The surface this binder covers is largely helical, a patch of glutamates, glutamines and arginines mixed with a leucine and a proline and bordered by an acidic loop. It belongs to a YlxR domain-containing protein from Chloroflexota. The binder is a 113-residue nanobody, numbered sequentially rather than by an antibody scheme. All structures and binding outcomes here are computed, not measured.

Target sequence: MVKTQIPRPRHIPQRTCVACGGKKPKRELVRIIRTASGAAEVDPTGKRSGRGAYFCKAQACWESGLRRDRLEHVLRTKIGPENRQHLLEYGGGFTDGREREFEGAEGEAR

Starting binder: QVQLQESGGGLVQAGGSLRLSCAASGNISSLYPMGWYRQAPGKEREFVAAITYLGTTNYADSVKGRFTISRDNAKNTVYLQMNSLKPEDTAVYYCASGRRKYWGQGTQVTVSS

Co-folded model of the target and the binder:
Amino acid sequence: MVKTQIPRPRHIPQRTCVACGGKKPKRELVRIIRTASGAAEVDPTGKRSGRGAYFCKAQACWESGLRRDRLEHVLRTKIGPENRQHLLEYGGGFTDGREREFEGAEGEAR
Amino acid sequence: QVQLQESGGGLVQAGGSLRLSCAASGNISSLYPMGWYRQAPGKEREFVAAITYLGTTNYADSVKGRFTISRDNAKNTVYLQMNSLKPEDTAVYYCASGRRKYWGQGTQVTVSS
């Protein structure tokens, strides 16, 4: 924002990527939420209720974060191989910041 | 048109080894994970192993320590080295890519006791 204002500023929440530790505006991250069944799913709108975690829109962060137990720790759940595979498939679309290929190619859970 | 071609299946004795290959052709992005699923008669298809473009692997618990997946990105080919095979590994093995949009025709693996 370019100007000092008296009105209450817009809420611009920041979140931390669980893989790299980078702090970024929420819109620059992808939210992963724990569902009622204990599975981890991408929350594309960021509006689903529940405990969430965030990754950068970068393939390396998804692979690093899913190779370790950081996502499981933050979400307080276990992520089985099939669930992990779906998340790795989602993160695989973030090469060179190209989000649109990922969104158009996904055929399942988002 | 995207095609996935499996090879390397066959009949093997328990305790033996097989190496499966899956070659991708057509206009498929090499950036997608590639991997293997299997389906035994009367059972649902199940995840076996996959590998990302950057080399991150993922294995079903039932195959960890026995199966190894690898990838040649220049050839868009993945390999599944299957060691210490058991009769319960008997199934049709399918290669998948493109976030499971594309599937091969399957290759039969039969492990005799």
């Amino acid at each position: 924002m370019v100007k000092t204002q008296i009105p209450r500023p817009r809420h611009i929440p920041q979140r931390t990527c669980v893989a790299c530790g980078g702090k970024k505006p929420k819109r620059e991250l992808v939210r992963i939420i724990r569902t009622a069944s204990g599975a981890a799913e991408v929350d594309p709108t960021g509006k689903r209720s529940g405990r969430g975690a965030y990754f950068c829109k970068a393939q390396a962060c998804w692979e690093s974060g899913l190779r370790r137990d950081r996502l499981e720790h933050v979400l307080r759940t276990k992520i089985g191989p099939e669930n992990r595979q779906h998340l790795l498939e989602y993160g695989g679309g973030f090469t060179d910041g190209r989000e649109r290929e990922f969104e158009g190619a996904e055929g399942e859970a988002r | 048109q995207v095609q996935l071609q499996e090879s390397g299946g066959g009949l093997v004795q328990a305790g033996g080894s097989l190496r499966l290959s899956c070659a991708a052709s057509g206009n498929i992005s090499s950036l997608y994970p590639m991997g293997w699923y299997r389906q035994a008669p009367g059972k649902e298809r199940e995840f076996v192993a996959a590998i990302t473009y950057l080399g991150t692997t993922n294995y079903a618990d039932s195959v960890k320590g026995r199966f190894t997946i690898s990838r040649d990105n220049a050839k868009n080919t993945v390999y599944l080295q299957m060691n210490s095979l058991k009769p319960e590994d008997t199934a049709v093995y399918y290669c998948a890519s493109g976030r499971r949009k594309y599937w091969g025709q399957g290759t039969q693996v039969t492990v005799s006791s």

At the start, the binder's CDR2 loop hydrogen-bonds to target Glu63 through Thr52 and Thr56, and to target Pro81, Arg84 and Gln85 through Asn58. Framework Phe47 rests on target Pro81, Glu82 and Gln85, while CDR1 and CDR3 meet at target Glu89. Every substitution is in the binder.

We begin with Pro33Ile in CDR1 and Arg99Gln in CDR3: predicted binding improves. Ile33 keeps proline's contact with target Glu89 and adds target Leu88, a natural hydrophobic partner. Gln99 retains the hydrogen bond to the target's Glu89 backbone but leaves its Phe102. The binder also shifts, letting its Tyr32 hydrogen-bond to target Glu63. Either substitution could be responsible, and both carry forward.

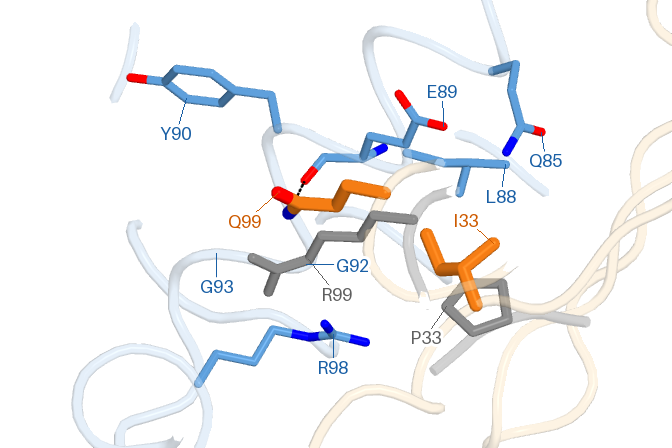
Arg99Gln and Pro33Ile near target Leu88 and Glu89, with old side chains gray, new ones orange and target residues blue. These views use one predicted model apiece and draw its polar contacts as dashes; some don't hold up in repeat predictions, and the text doesn't count them.

Next come Ser30Arg in CDR1 and Thr56Gln in CDR2, and the predicted verdict is an improved binder. Thr56 already bonds to target Glu63 and Arg67; the longer glutamine reaches both their backbones, the Glu63 side chain and target Arg84, plausibly bridging the helices. Position 30 merely grazes the target before and after. Both substitutions join the running best.

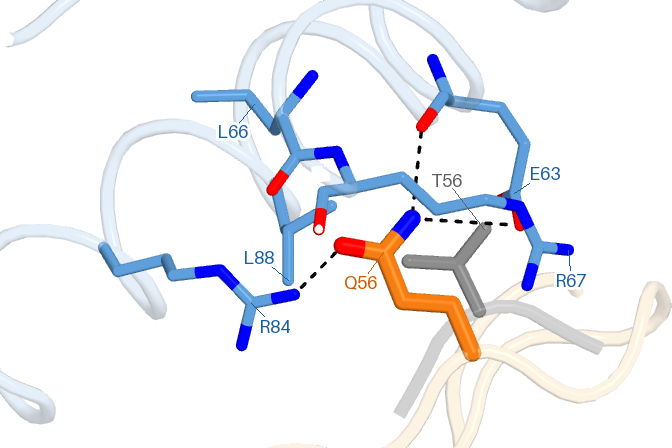
Thr56Gln among target Glu63, Arg67 and Arg84.

With Tyr32Phe in CDR1 and Leu54Ile in CDR2, modelled binding suffers badly. Phenylalanine still lies against the target but lacks the hydroxyl that bonds to its Glu63. Position 54 moves its backbone hydrogen bond from target Arg67 to Glu63, and binder Gln56 loses much of its network. Damage to these polar contacts is the likely cause.

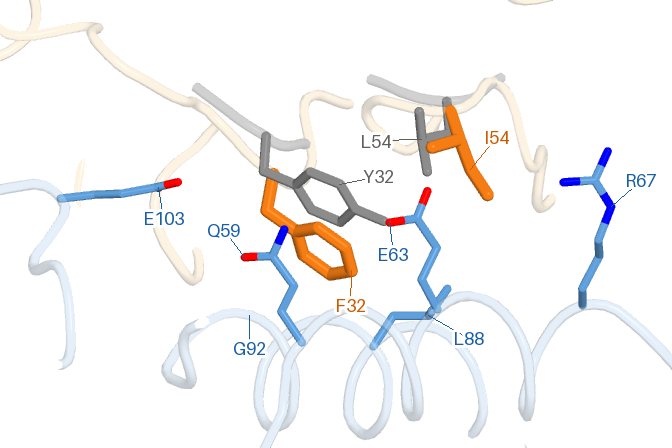
Tyr32Phe and Leu54Ile beside target Gln59, Glu63 and Arg67.

Relative to the running best, Tyr32Asn with Ser97Asn in CDR3 makes a far poorer predicted binder. No reliable pose emerges, so the new contacts are unknown. Since Ser97 has no stable target contact, suspicion falls on losing the tyrosine's ring and its reach to target Glu63.

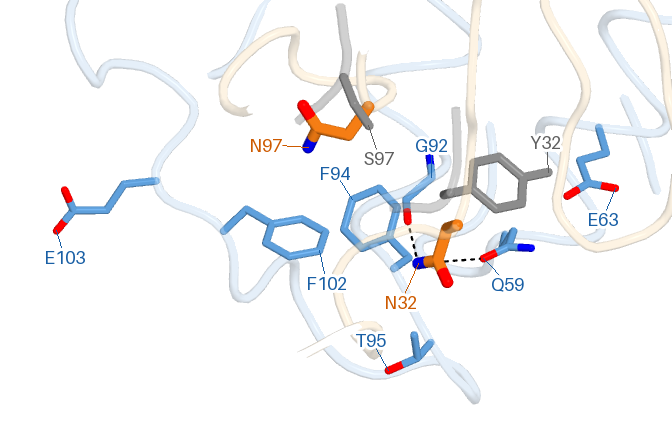
Tyr32Asn and Ser97Asn with target Gln59, Glu63 and Gly92.

Now consider Thr52Ser, Leu54Trp and Thr57Gln, all in CDR2: predicted binding holds. Serine preserves the hydrogen bond to target Glu63, and position 57 binds target Arg84 through its backbone, which either residue can supply. Tryptophan gains target Phe102 but gives up the bond to target Arg67. The running best stays.

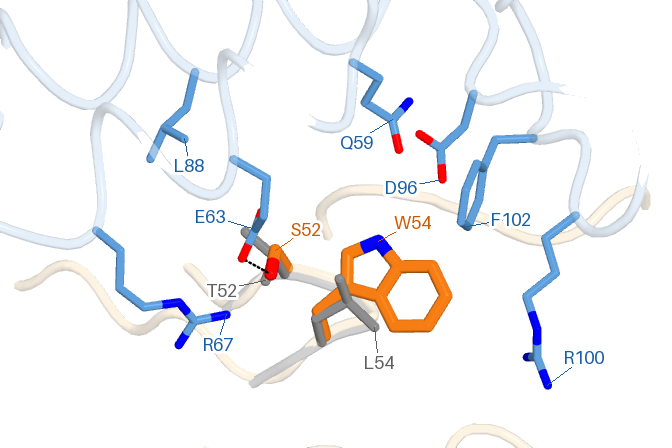
Leu54Trp and Thr52Ser near target Glu63, Arg67 and Phe102.

For Leu31Met in CDR1 with Gly55Lys and Asn58Gly in CDR2, the computed verdict is a severely impaired binder. It cannot be placed with confidence. Leu31 and Gly55 make little contact, whereas glycine at 58 removes an amide that serves target Pro81, Arg84 and Gln85. That loss probably matters, though Lys55 might also repel target Arg67.

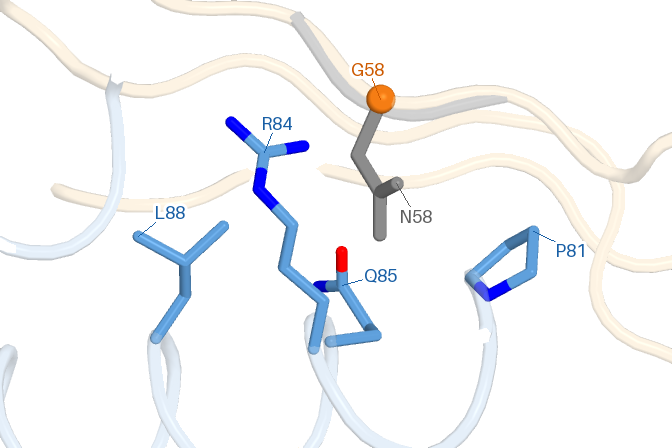
Asn58Gly laid onto the earlier pose, by target Pro81, Arg84 and Gln85.

As for Tyr59Leu in CDR2 and Arg100Gly in CDR3, expected binding is essentially unaffected. Either residue at 59 only brushes target Pro81. Glycine gives up a salt bridge to target Glu89, suggesting that this attractive-looking pair is dispensable here. Neither substitution is kept.

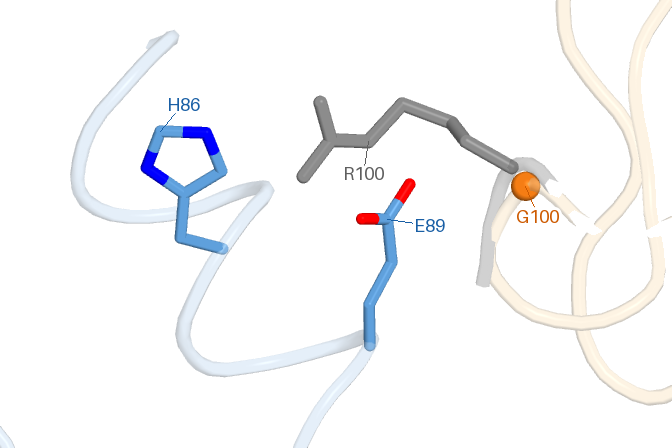
Arg100Gly opposite target His86 and Glu89.

Against the running best, Tyr32Met with Gly98Asp in CDR3 gives much weaker predicted binding. Methionine keeps target Gln59 but loses target Glu63 and Gly92, and binder Gln56 again sheds hydrogen bonds. Asp98, like the glycine, finds no lasting partner. A flexible nonpolar chain seems a poor replacement for tyrosine.

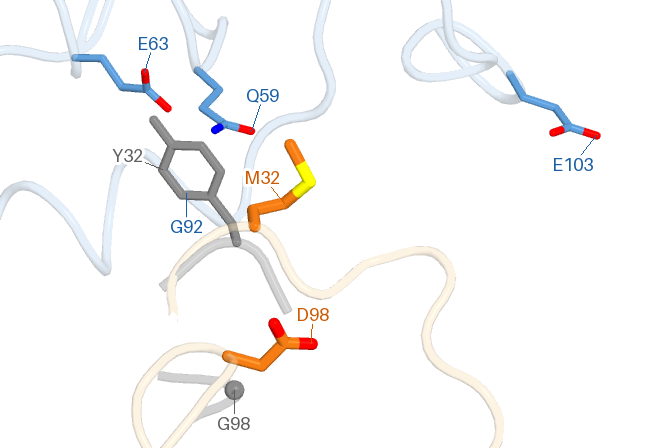
Tyr32Met and Gly98Asp with target Gln59, Glu63 and Gly92.

The next variant combines Ser29Leu in CDR1 with Leu54Tyr and Gly55Asp: computed binding improves. Leu29 now skims the target loop from Glu99 to Glu103, while Tyr54 repeats leucine's contacts with target Glu63 and Arg67. Asp55 scarcely meets that arginine, though their opposite charges may help. The contacts do not clearly explain the gain. All three substitutions carry forward.

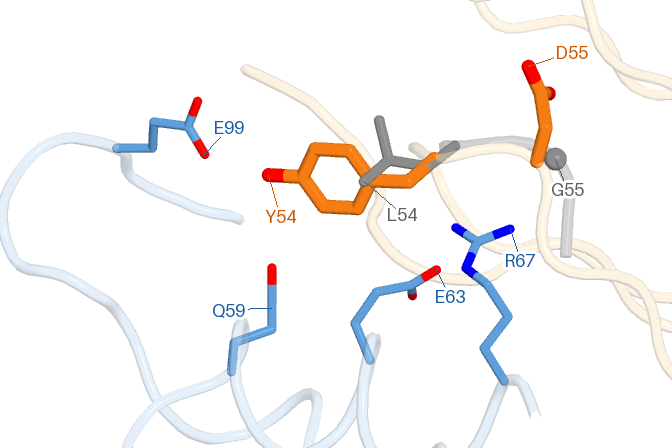
Leu54Tyr and Gly55Asp beside target Glu63 and Arg67.

For Arg30Glu with Arg100Lys, the prediction is a greatly impaired binder, with no dependable pose. In the running best, binder Arg30 lies against target Glu99 and pairs backbone to backbone with target Glu101, so a glutamate there may be repelled. Lysine at 100 preserves the charge facing target Glu89 and seems the lesser suspect.

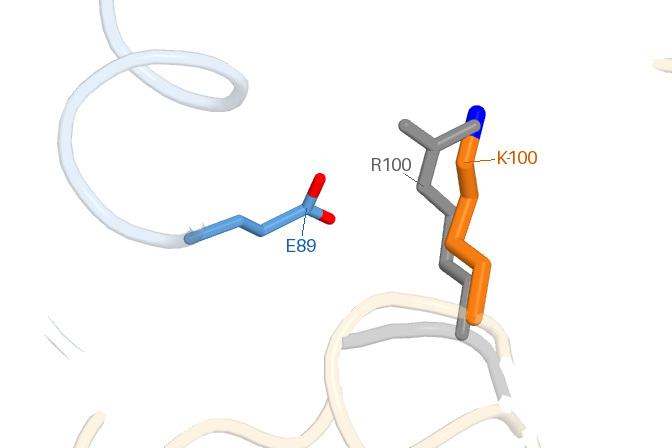
Arg100Lys laid onto the earlier pose, by target Glu89.

With Ile33Asp and Gln56Lys, predicted binding suffers heavily, and the binder's placement is uncertain. Aspartate would put a negative charge where isoleucine touches target Leu88 and Glu89. Lysine would bring a positive one to target Arg67 and Arg84 and, unlike glutamine, cannot accept their hydrogen bonds. Either mismatch could suffice.

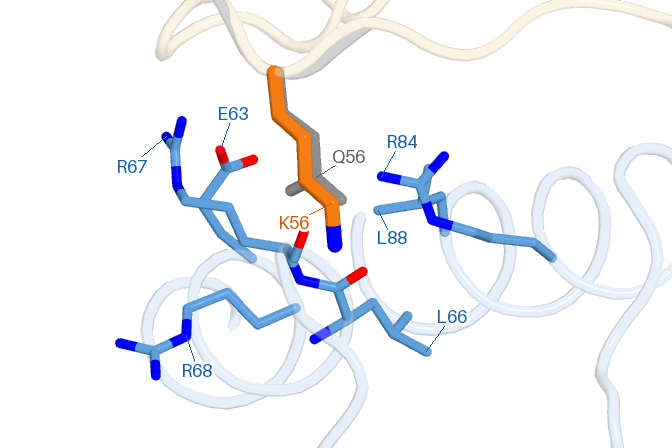
Gln56Lys laid onto the earlier pose, among target Glu63, Arg67 and Arg84.

Compared with the running best, Gln56Arg and Asn58Glu make a far poorer binder in the model, again without a trustworthy pose. Both replace amides, which can donate and accept hydrogen bonds. Arginine's side chain only donates, and glutamate's only accepts, so it presumably cannot bond to the backbone carbonyl of target Pro81.

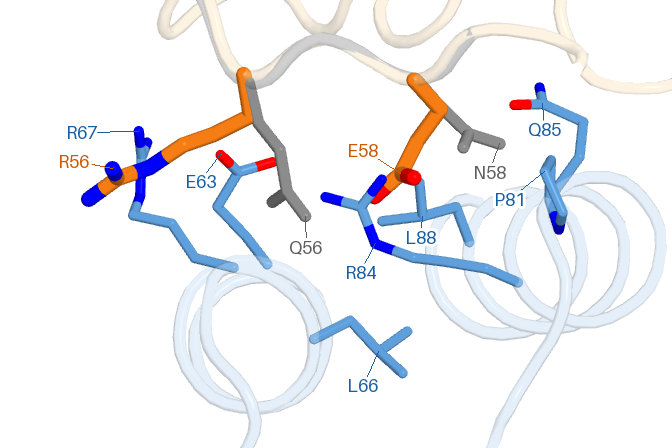
Gln56Arg and Asn58Glu laid onto the earlier pose, near target Arg67, Pro81 and Arg84.

Turn to Leu29Gln and Arg30Gln: predicted binding holds. Gln29 only grazes target Thr95, and Gln30 lets go of target Glu99 and Glu101, while binder Gln99 gains a bond to the target's Glu89 backbone. These loop contacts appear optional, as does a positive charge at 30. The running best is unchanged.

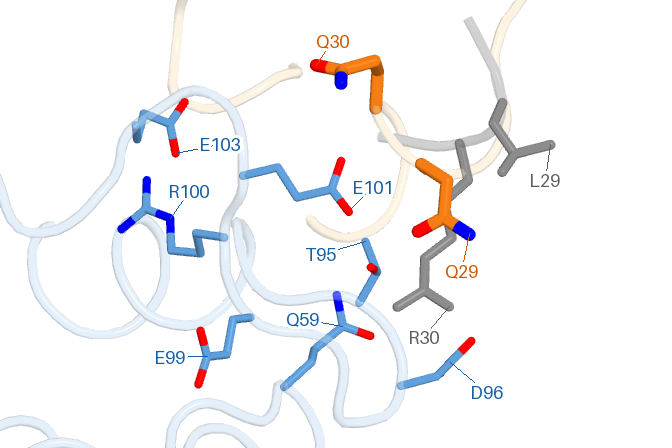
Arg30Gln and Leu29Gln near target Thr95, Glu99 and Glu101.

On Ile33Val with Tyr59Gly, the modelled verdict is a badly impaired binder, and no convincing pose is found. The shorter valine may fall short of target Leu88. Binder Tyr59 hardly contacts target Pro81, but glycine could loosen the backbone next to binder Asn58. The two effects cannot be separated.

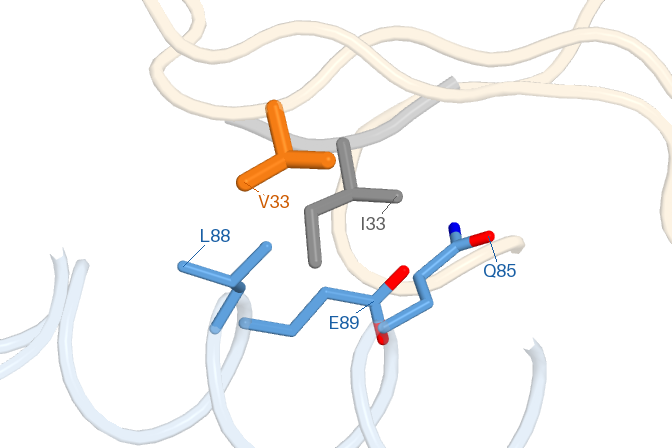
Ile33Val beside target Gln85, Leu88 and Glu89.

With Tyr32Asn, Asp55Arg and Tyr59Gln, expected binding falls sharply. Asn32 loses tyrosine's hold on target Gln59, Glu63, Gly92 and Glu101. Arg55 leaves target Arg67, while binder position 59 still brushes target Pro81. Binder Tyr54 and Gln56 also lose hydrogen bonds, which suggests again that Tyr32 helps seat CDR2.

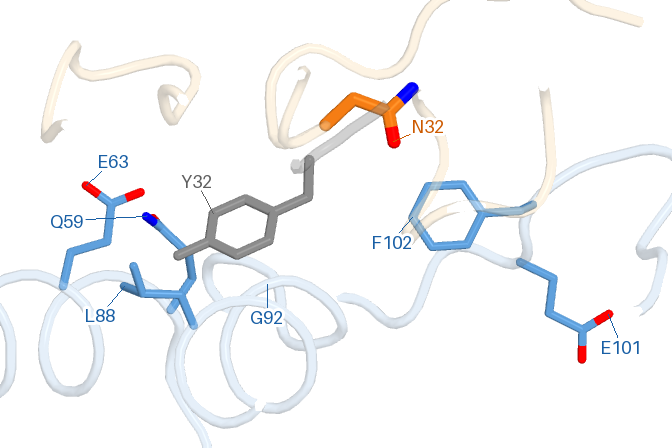
Tyr32Asn with target Gln59, Glu63, Gly92 and Glu101.

Relative to the running best, Asn58Asp with Tyr102Val in CDR3 yields a much poorer predicted binder, whose pose is unresolved. Binder Tyr102 has no persistent target contact, so position 58 is the likelier cause. Aspartate has asparagine's shape but no side-chain donor for the target's Pro81 backbone, and nearby target Arg84 apparently does not compensate.

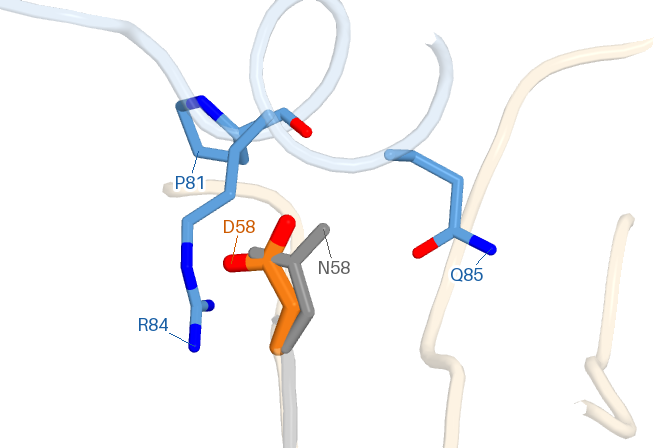
Asn58Asp laid onto the earlier pose, by target Pro81, Arg84 and Gln85.

Take Tyr59Phe with Arg100Asn: computed binding worsens greatly. The light touch on target Pro81 and the salt bridge to target Glu89 disappear, the binder shifts, and its Gln56 leaves target Leu88. Because the earlier Tyr59Leu and Arg100Gly variant tolerates losing that bridge, the contacts do not readily explain so large a drop.

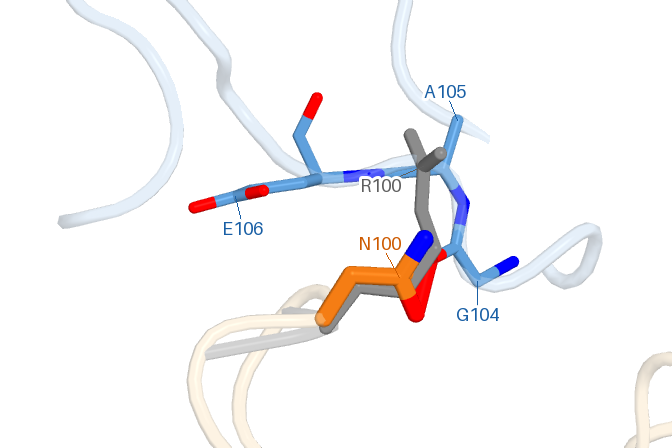
Arg100Asn, with the old binder laid onto the new pose, near target Gly104, Ala105 and Glu106.

The best design overall carries Ser29Leu, Ser30Arg, Pro33Ile, Leu54Tyr, Gly55Asp, Thr56Gln and Arg99Gln. It is predicted to bind far better than the start, with a confidently modelled interface.

Final binder: QVQLQESGGGLVQAGGSLRLSCAASGNILRLYIMGWYRQAPGKEREFVAAITYYDQTNYADSVKGRFTISRDNAKNTVYLQMNSLKPEDTAVYYCASGQRKYWGQGTQVTVSS

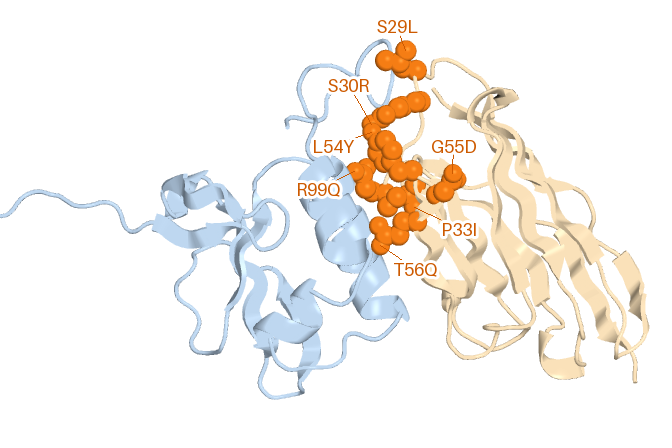
The final complex, with the target pale blue, the binder pale orange and side chains that differ from the start as orange spheres.

What does this target want? Since substitutions always come in groups, each position's role remains an inference. The predictions favor a hydrogen-bond network on the target's helices: binder Tyr32 and a small hydroxyl residue at 52 facing target Glu63, Gln56 spanning target Glu63, Arg67 and Arg84, and Asn58 engaging target Pro81, Arg84 and Gln85. They favor isoleucine at 33 against target Leu88 and Glu89, with binder Phe47, never varied, covering the patch around target Pro81.

Binder positions 29, 54 and 57 appear more permissive, while 59 and 100 give mixed results. The predictions argue against replacing Tyr32, putting charges at 33, 56 or 58, removing the amide at 58, or presenting an acidic residue at 30 to the target's acidic loop.